Substitutions in a minibinder against Competence protein J

The target is Competence protein J (ComJ) from Alphaproteobacteria.

Target sequence: MVGELRCYEIFADYFQFYLWDGRYHPDDLGVFTDEECARHVKVAPHALVIMPVRNMTVPVVLDLRDAAPADPNLTEWDHVVDVSLTLPSGELELEAWQEEPIDRISVAPGSYRVRVCLGGLDTLSEDGLEGDDHYRLTLWPAPEAPLTAWKQYVPSPGRP

Starting binder sequence: SERLRRKFERRARSYNRLYELMLPYIPFFSKEERELFDKFRKFHLSMPSVDVSSEESFEKFEKEFAKIQGKMFRLYRELERRSQ

Folding the sequences together gives this model.
């Protein structure tokens, strides 16, 4: 539903969860490159892998819009990347590694832009298990376009 | 508690899946990789002894296990790249 924020607590098993077309996403997402890991997102046909910074349950917001949002607040967010996601079936799925869908949402089939925002990345404990890291995925109809990195997080010296 | 039991079982499934992905690489581990893998396996073997009646006890175990699982996943990813 446009204008309604959807809030989840996602077990980011092995630092990943998925946003994809429930019918047409690939079975094999391949090897993650260092560039994909640094961007915290992998773009595959009809699928996105989102890469949180903790191997724990993390808060995620899905924000469905009918038009492009304003430019992102780069003081609020530590990492902001726009990517494209095509949904040929219009079945938008949010899923964790354990192969159980977290949510399924019907949207118009077509091309979408997705803004991936990560915040609170400097709040992680020394062992990386605790923190106030949080994630927002904003999705709106738009033609396919190249990845746009508005802000790319660089860890503080001495951190992984 | 049933909530803690479900969380515990989720971690066990998570271990099993990564273990299966690691199987092809085990014969070729370096000394350091083998030591990490042995620690990972020892955590799994200790799971039946974990006290799931206490939130504090479970959370301590979960944090330690999640830490080693993260290190093992990063190793798996590195090994998969090398095999390309």
């Amino acid at each position: 539903m446009v204008g309604e924020l959807r809030c989840y607590e996602i077990f980011a098993d092995y630092f990943q969860f998925y946003l994809w077309d429930g019918r047409y996403h690939p079975d094999d997402l391949g090897v993650f490159t260092d560039e994909e890991c640094a961007r915290h997102v992998k773009v595959a046909p009809h699928a996105l892998v989102i890469m949180p910074v903790r191997n724990m349950t993390v808060p995620v917001v899905l924000d469905l819009r009918d038009a492009a949002p304003a430019d992102p607040n780069l003081t609020e967010w530590d990492h902001v990347v726009d990517v494209s996601l095509t949904l040929p079936s219009g079945e938008l799925e949010l899923e964790a590694w354990q192969e159980e869908p977290i949510d399924r949402i019907s949207v118009a089939p077509g091309s979408y832009r997705v803004r991936v925002c990560l915040g609170g990345l400097d709040t992680l404990s020394e062992d990386g298990l605790e923190g106030d890291d949080h994630y927002r995925l904003t999705l709106w109809p738009a033609p396919e376009a190249p990845l746009t990195a508005w802000k790319q997080y660089v860890p503080s010296p001495g951190r992984p | 508690s049933e909530r803690l039991r479900r969380k515990f079982e989720r971690r066990a499934r998570s271990y099993n899946r990564l273990y299966e992905l690691m199987l092809p690489y085990i014969p070729f581990f370096s000394k350091e990789e083998r030591e990490l893998f042995d620690k990972f396996r020892k955590f799994h073997l200790s799971m039946p002894s974990v006290d799931v009646s206490s939130e504090e006890s479970f959370e301590k175990f979960e944090k330690e296990f999640a830490k080693i699982q993260g290190k093992m996943f990063r190793l798996y990813r590195e090994l998969e790249r090398r095999s390309q």

Every complex described here is a computed model, and every binding outcome is a prediction drawn from such models rather than a measurement.

Would Q69H, in helix 3 of the starting binder, hurt its grip on the target?

Prediction: No, it should improve the grip greatly. The binder's Gln69 lies against the target's Tyr14 and hydrogen bonds to it, and His69 does both too. A flat imidazole ring may suit this aromatic neighbour better than a flexible amide does.

Other contacts change as well, so the gain may not be purely local. Binder Arg10 trades its contact with target Phe11 for a salt bridge to target Glu100, and binder Ala66 meets target Met56. Binder Arg11 and Arg13 lose their hydrogen bonds to the target's Asn55 backbone and Gln98, respectively. The Q69H variant becomes the current lead.

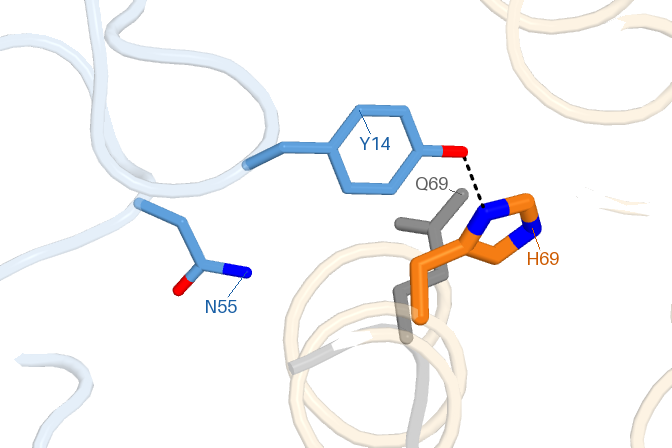
Q69H beside target Tyr14 and Asn55, with the old side chain in gray, the new one in orange and the target's residues in blue. Throughout, dashed lines are the polar contacts of just the one model drawn; the text goes by what most predictions agree on, which may be fewer bonds.

Does R13V, in helix 1, turn the current lead into a better or a worse binder?

Prediction: Neither; it should stay comparable. The binder's Arg13 only grazes the target's Gln98, whereas valine settles against it. Binder Arg17 also gains a hydrogen bond to the backbone of target Trp97 and a salt bridge with target Glu99. These added contacts bring no clear benefit, and the substitution is not kept.

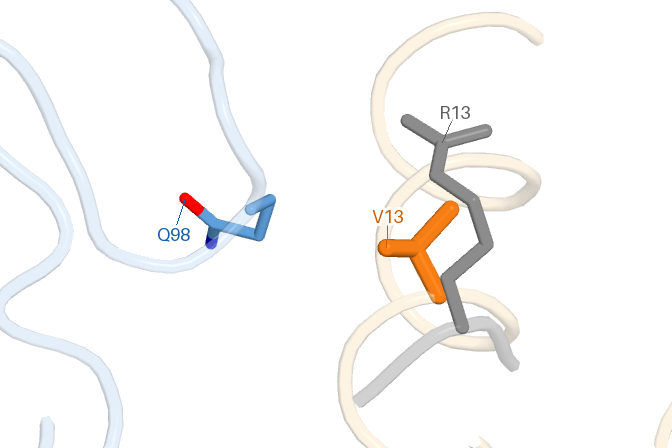
R13V on the binder, shown with the target's Gln98.

After R81A, near the end of helix 3, does the binder attach better than before?

Prediction: No, it is expected to attach less well. The binder's Arg81 rests against the target's Asp34 and forms a salt bridge with it. Alanine, short and uncharged, makes no lasting contact, and the missing charge pair is the likely cost. Elsewhere, binder Ala66 gains contact with target Asn55, while binder Arg10 loses its bridge to target Glu100. Arg81 stays.

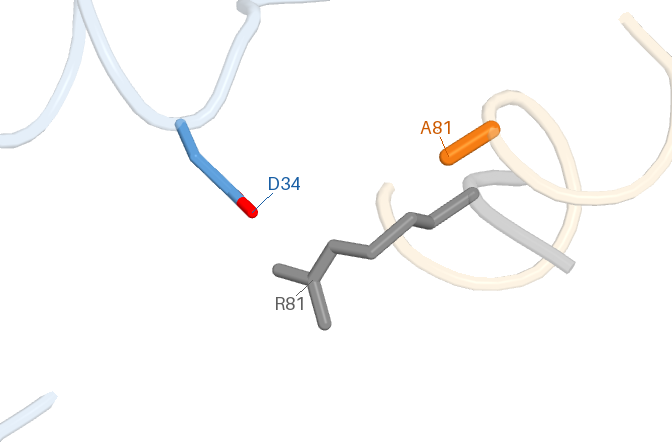
R81A on the binder, shown with the target's Asp34.

Is A66L, in helix 3, predicted to strengthen or weaken binding?

Prediction: It is predicted to weaken it greatly. The binder's Ala66 touches the target's Met56 and makes a backbone hydrogen bond to the target's Asn55. Leucine keeps both and also reaches target Phe11. Binder Arg74 gains a hydrogen bond to the backbone of target Val53, and binder Arg10 loses its bridge to target Glu100.

The contacts alone do not explain so large a loss. One possibility is that the chains sit too close here to take a bulky side chain comfortably. The current lead keeps its alanine.

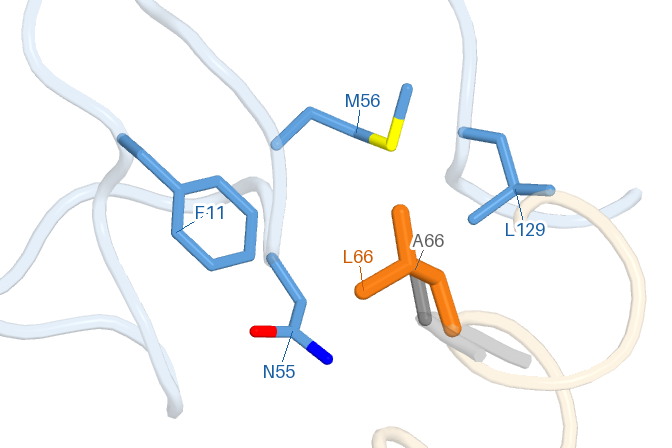
A66L among the target's Phe11, Asn55, Met56 and Leu129.

How would you rate R81E, in helix 3, for affinity: positive, negative or null?

Prediction: Negative, most likely. In place of arginine's salt bridge, glutamate sets a negative charge close to the target's Asp34, and the two presumably repel. Binder Arg10 switches its bridge from target Glu100 to Glu99, and binder Arg17 meets target Gln98. Together with the alanine result, this suggests that a positive charge matters at position 81. The substitution is dropped.

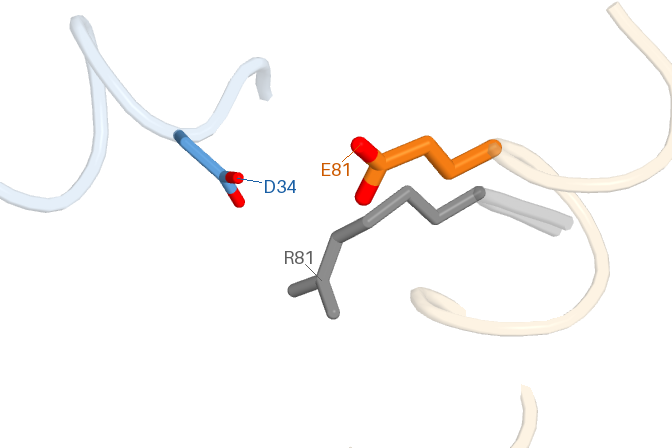
R81E on the binder, shown with the target's Asp34.

In your opinion, does F73I, in the middle of helix 3, push affinity up or down?

Prediction: Down, and by a large computed margin. The binder's Phe73 nestles against the target's Tyr14 and Phe15. Isoleucine touches the same pair, but the binder shifts on the target. Target Tyr14 loses its packing with binder Ser14 and its hydrogen bond with binder His69, and the bridge from binder Arg10 to target Glu100 goes too. A branched aliphatic side chain apparently cannot seat the helix against these rings as phenylalanine does, so Phe73 remains.

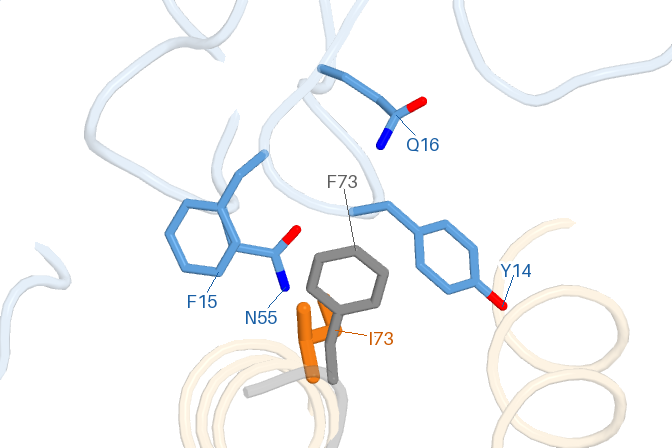
F73I among the target's Tyr14, Phe15, Gln16 and Asn55.

Would Y76W, also in helix 3, loosen the binder's hold on the target?

Prediction: No, it should tighten it. Neither tyrosine nor tryptophan makes a persistent target contact here, so direct contacts do not explain the gain. Binder Ser14 moves its packing from target Tyr14 to Trp97, binder Leu18 gains a backbone hydrogen bond to target Tyr14, and binder His69 loses its hydrogen bond to that tyrosine. The larger ring may adjust how the binder's helices sit together. The current lead is now Q69H/Y76W.

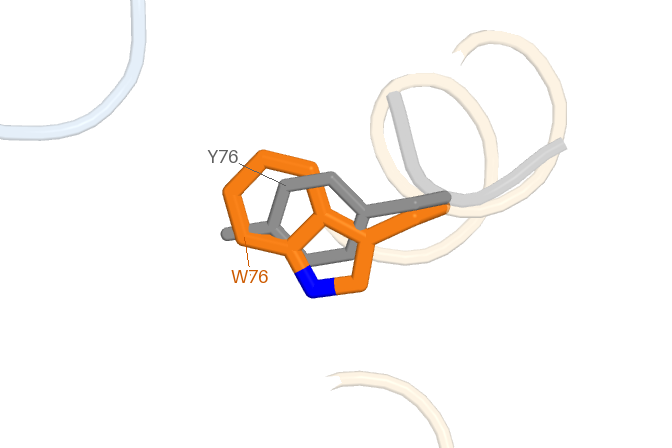
Y76W on the binder, with no target residue near enough to be drawn.

Can you judge whether R17F, in helix 1, makes this a better or a worse binder?

Prediction: A better binder, as modelled. The binder's Arg17 leans on the target's Trp97, and Phe17 does likewise, with no contact changes elsewhere. Since the partner is the same, the gain plausibly comes from the quality of the fit, with a rigid, nonpolar ring covering the indole better than a flexible, charged chain. The substitution is carried forward, making the current lead R17F/Q69H/Y76W.

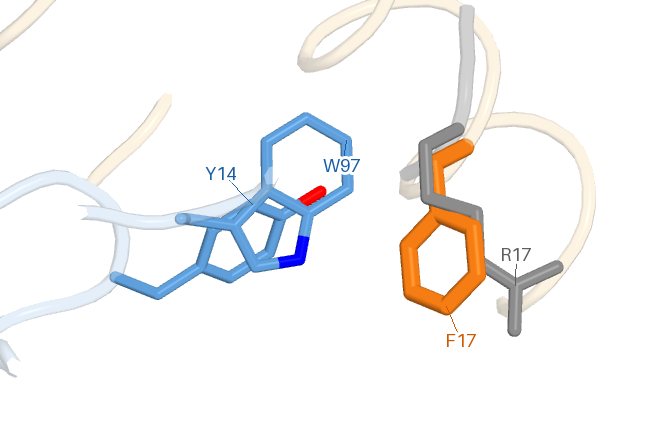
R17F beside the target's Tyr14 and Trp97.

With R13Q in helix 1, does the binder attach to the target any better?

Prediction: No, it should attach about as before. Arginine and glutamine alike only brush the target's Trp97 and Gln98. Taken with the earlier valine round, this suggests that binder position 13 lies at the rim of the interface, where its charge contributes little. The current lead is unchanged.

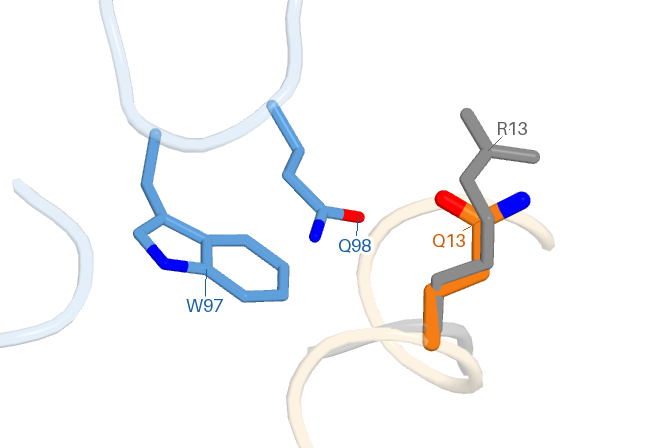
R13Q beside the target's Trp97 and Gln98.

Should we expect R81K, in helix 3, to strengthen or weaken binding?

Prediction: Neither; predicted binding stays about the same. Lysine preserves the salt bridge that arginine makes with the target's Asp34. Alanine and glutamate both lose that bridge and fare worse, so the charge seems to count for more than the shape of the group carrying it. With nothing gained, the current lead retains Arg81.

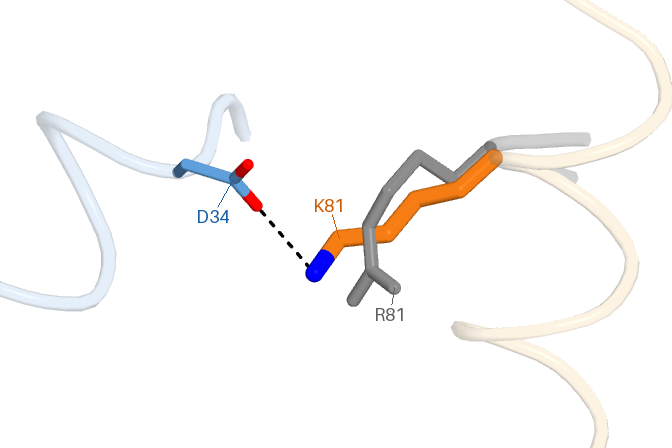
R81K on the binder, shown with the target's Asp34.

Is R11L, in helix 1, positive, negative or null for affinity?

Prediction: Strongly negative, most likely. In the current lead, binder Arg11 lies along the target's Phe11 and forms a salt bridge with the target's Glu99. Leucine keeps the ring contact but cannot pair with the acid.

Across in helix 3, binder Glu62 and Phe65 come away from target Phe11, and binder Ala66 from target Met56. New contacts from binder Arg10, Ser14 and Trp76 to target Phe11, Tyr14 and Val31, respectively, do not appear to compensate. Arg11 may help hold this whole patch together, and it stays.

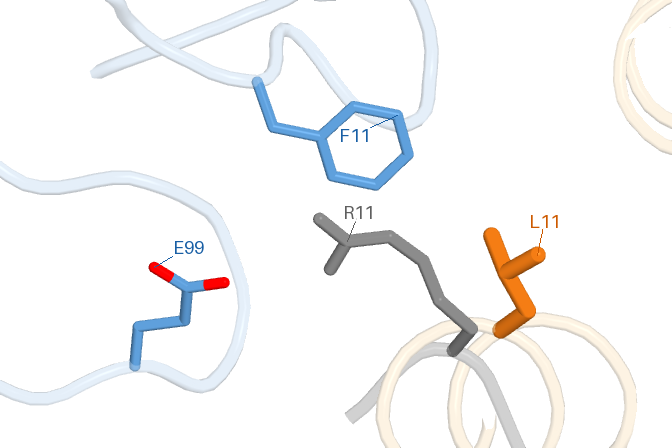
R11L beside the target's Phe11 and Glu99.

Which way do you think E80W, toward the end of helix 3, moves affinity?

Prediction: Sharply down, in the model. The binder's Glu80 hardly reaches the target's Val31, whereas tryptophan presses against it, and binder Trp76 joins in. Farther along the interface, however, binder Glu62 and Phe65 lose touch with target Phe11. Added bulk at one end of the helix may lever it away from more valuable contacts at the other. The substitution is not kept.

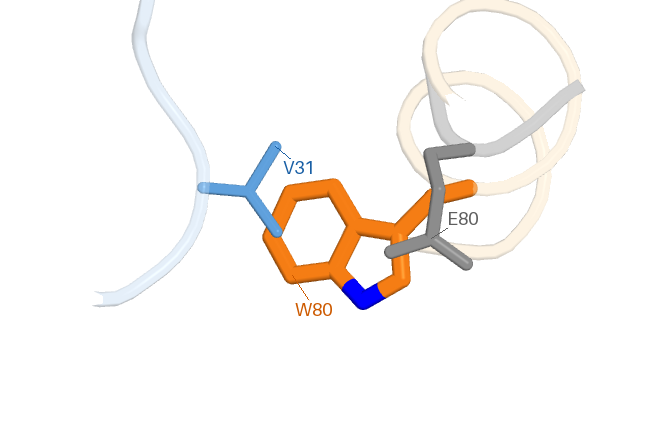
E80W on the binder, shown with the target's Val31.

Would R74I, in helix 3, hurt the binder's grip?

Prediction: No, binding is expected to hold steady. The binder's Arg74 sits against the target's Phe15, and isoleucine maintains that contact, while binder Glu80 settles onto target Val31. A positive charge therefore seems dispensable at position 74. There is no clear gain either, so the current lead keeps Arg74.

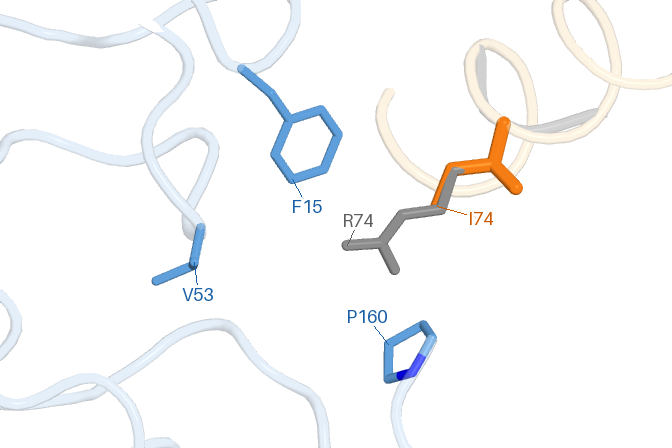
R74I among the target's Phe15, Val53 and Pro160.

Does F17L, in helix 1, leave us with a better or a worse binder?

Prediction: A much worse binder, as computed. Leucine still touches the target's Trp97, as phenylalanine does, but binder Glu62 loses its contact with target Phe11. Being nonpolar is evidently not enough here. With phenylalanine ahead of both arginine and leucine, a reasonable inference is that the target's indole favors a broad aromatic face. Phe17 is retained.

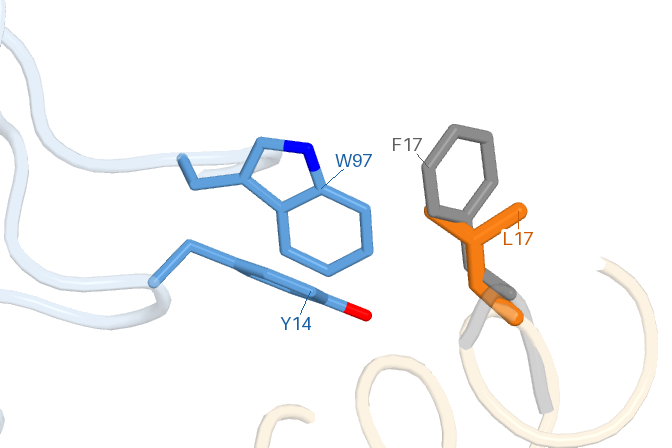
F17L beside the target's Tyr14 and Trp97.

Can you say whether the binder attaches better after R11K, in helix 1?

Prediction: No, it is expected to attach far less well. Lysine keeps the charge, yet it loses arginine's salt bridge to target Glu99 and only skims target Phe11. Binder Arg10 picks up contact with that ring, a salt bridge to target Asp13 and a hydrogen bond to the backbone of target Trp97.

As with leucine, though, binder Glu62 and Phe65 leave target Phe11, and binder Ala66 leaves target Met56. Position 11 seems to need arginine's reach and flat guanidinium group, whereas position 81 accepts either basic residue. Arg11 stays.

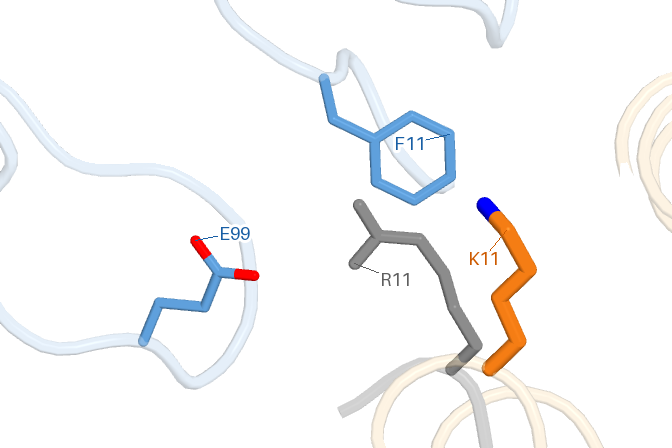
R11K beside the target's Phe11 and Glu99.

Is K63A, early in helix 3, predicted to strengthen or weaken binding?

Prediction: It is predicted to weaken it greatly. The binder's Lys63 forms a salt bridge with the target's Glu130. Alanine gives that up and offers only faint contact with the target's Met56 and Leu129. No other contacts change, which makes the lost charge pair the simplest explanation. The current lead keeps Lys63.

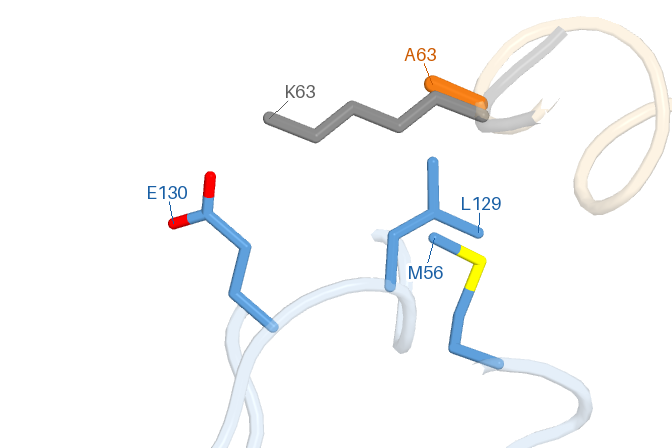
K63A among the target's Met56, Leu129 and Glu130.

Would you rate R74L, in helix 3, as positive, negative or null for affinity?

Prediction: Strongly negative, most likely. Leucine rests on the target's Phe15 just as arginine does, and nothing changes elsewhere, so the contacts do not explain the result. Loss of charge alone cannot be the reason, because isoleucine is tolerated. The different branching of the two isomers may matter, but that is conjecture. The substitution is dropped.

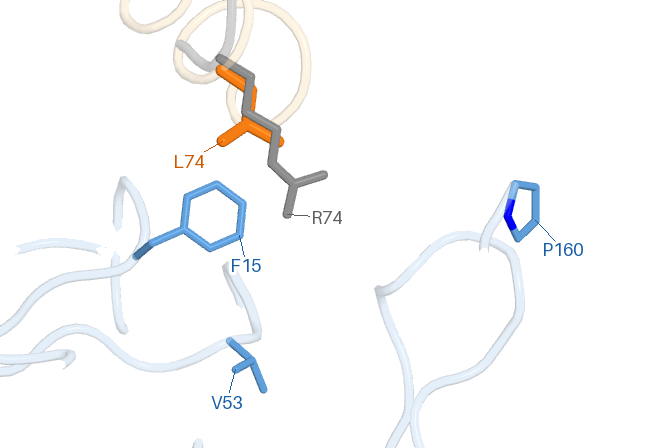
R74L among the target's Phe15, Val53 and Pro160.

The best design overall is R17F/Q69H/Y76W. It is predicted to bind far better than the starting binder, and its interface is modelled with confidence.

Final binder sequence: SERLRRKFERRARSYNFLYELMLPYIPFFSKEERELFDKFRKFHLSMPSVDVSSEESFEKFEKEFAKIHGKMFRLWRELERRSQ

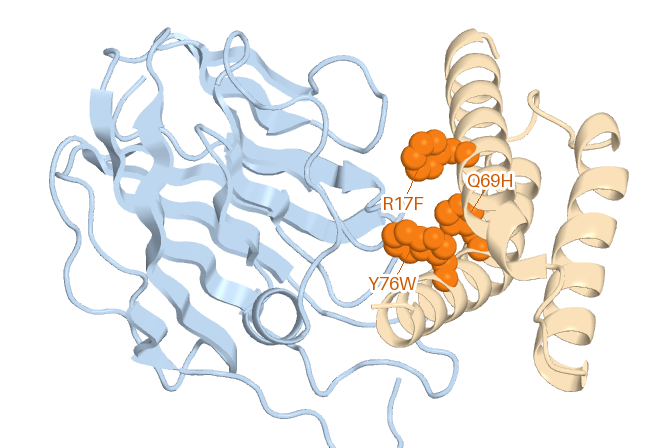
The whole final complex, with the target in pale blue, the binder in pale orange and the side chains changed by R17F/Q69H/Y76W as orange spheres.

So what does ComJ want from a binder? The predictions favor rings against its aromatic residues: binder Phe17 on target Trp97, binder His69 on target Tyr14, and binder Phe73 on target Tyr14 and Phe15. The binder's Ser14 and Leu18 add backbone hydrogen bonds to that same tyrosine. Tryptophan is favored over tyrosine at binder position 76, apparently through an indirect effect.

Around these rings, the predictions favor positive side chains facing the target's acids. That means arginine specifically at binder position 11, for target Glu99 and Phe11, lysine at position 63 for target Glu130, and either arginine or lysine at position 81 for target Asp34. Binder position 13 is more forgiving, accepting valine or glutamine, while position 74 tolerates isoleucine but not leucine.

The predictions argue against removing those salt bridges, replacing the binder's Phe17 or Phe73 with aliphatic residues, and adding bulk such as leucine at binder position 66 or tryptophan at position 80. Both of those larger side chains touch more of the target, yet both leave predicted binding much weaker.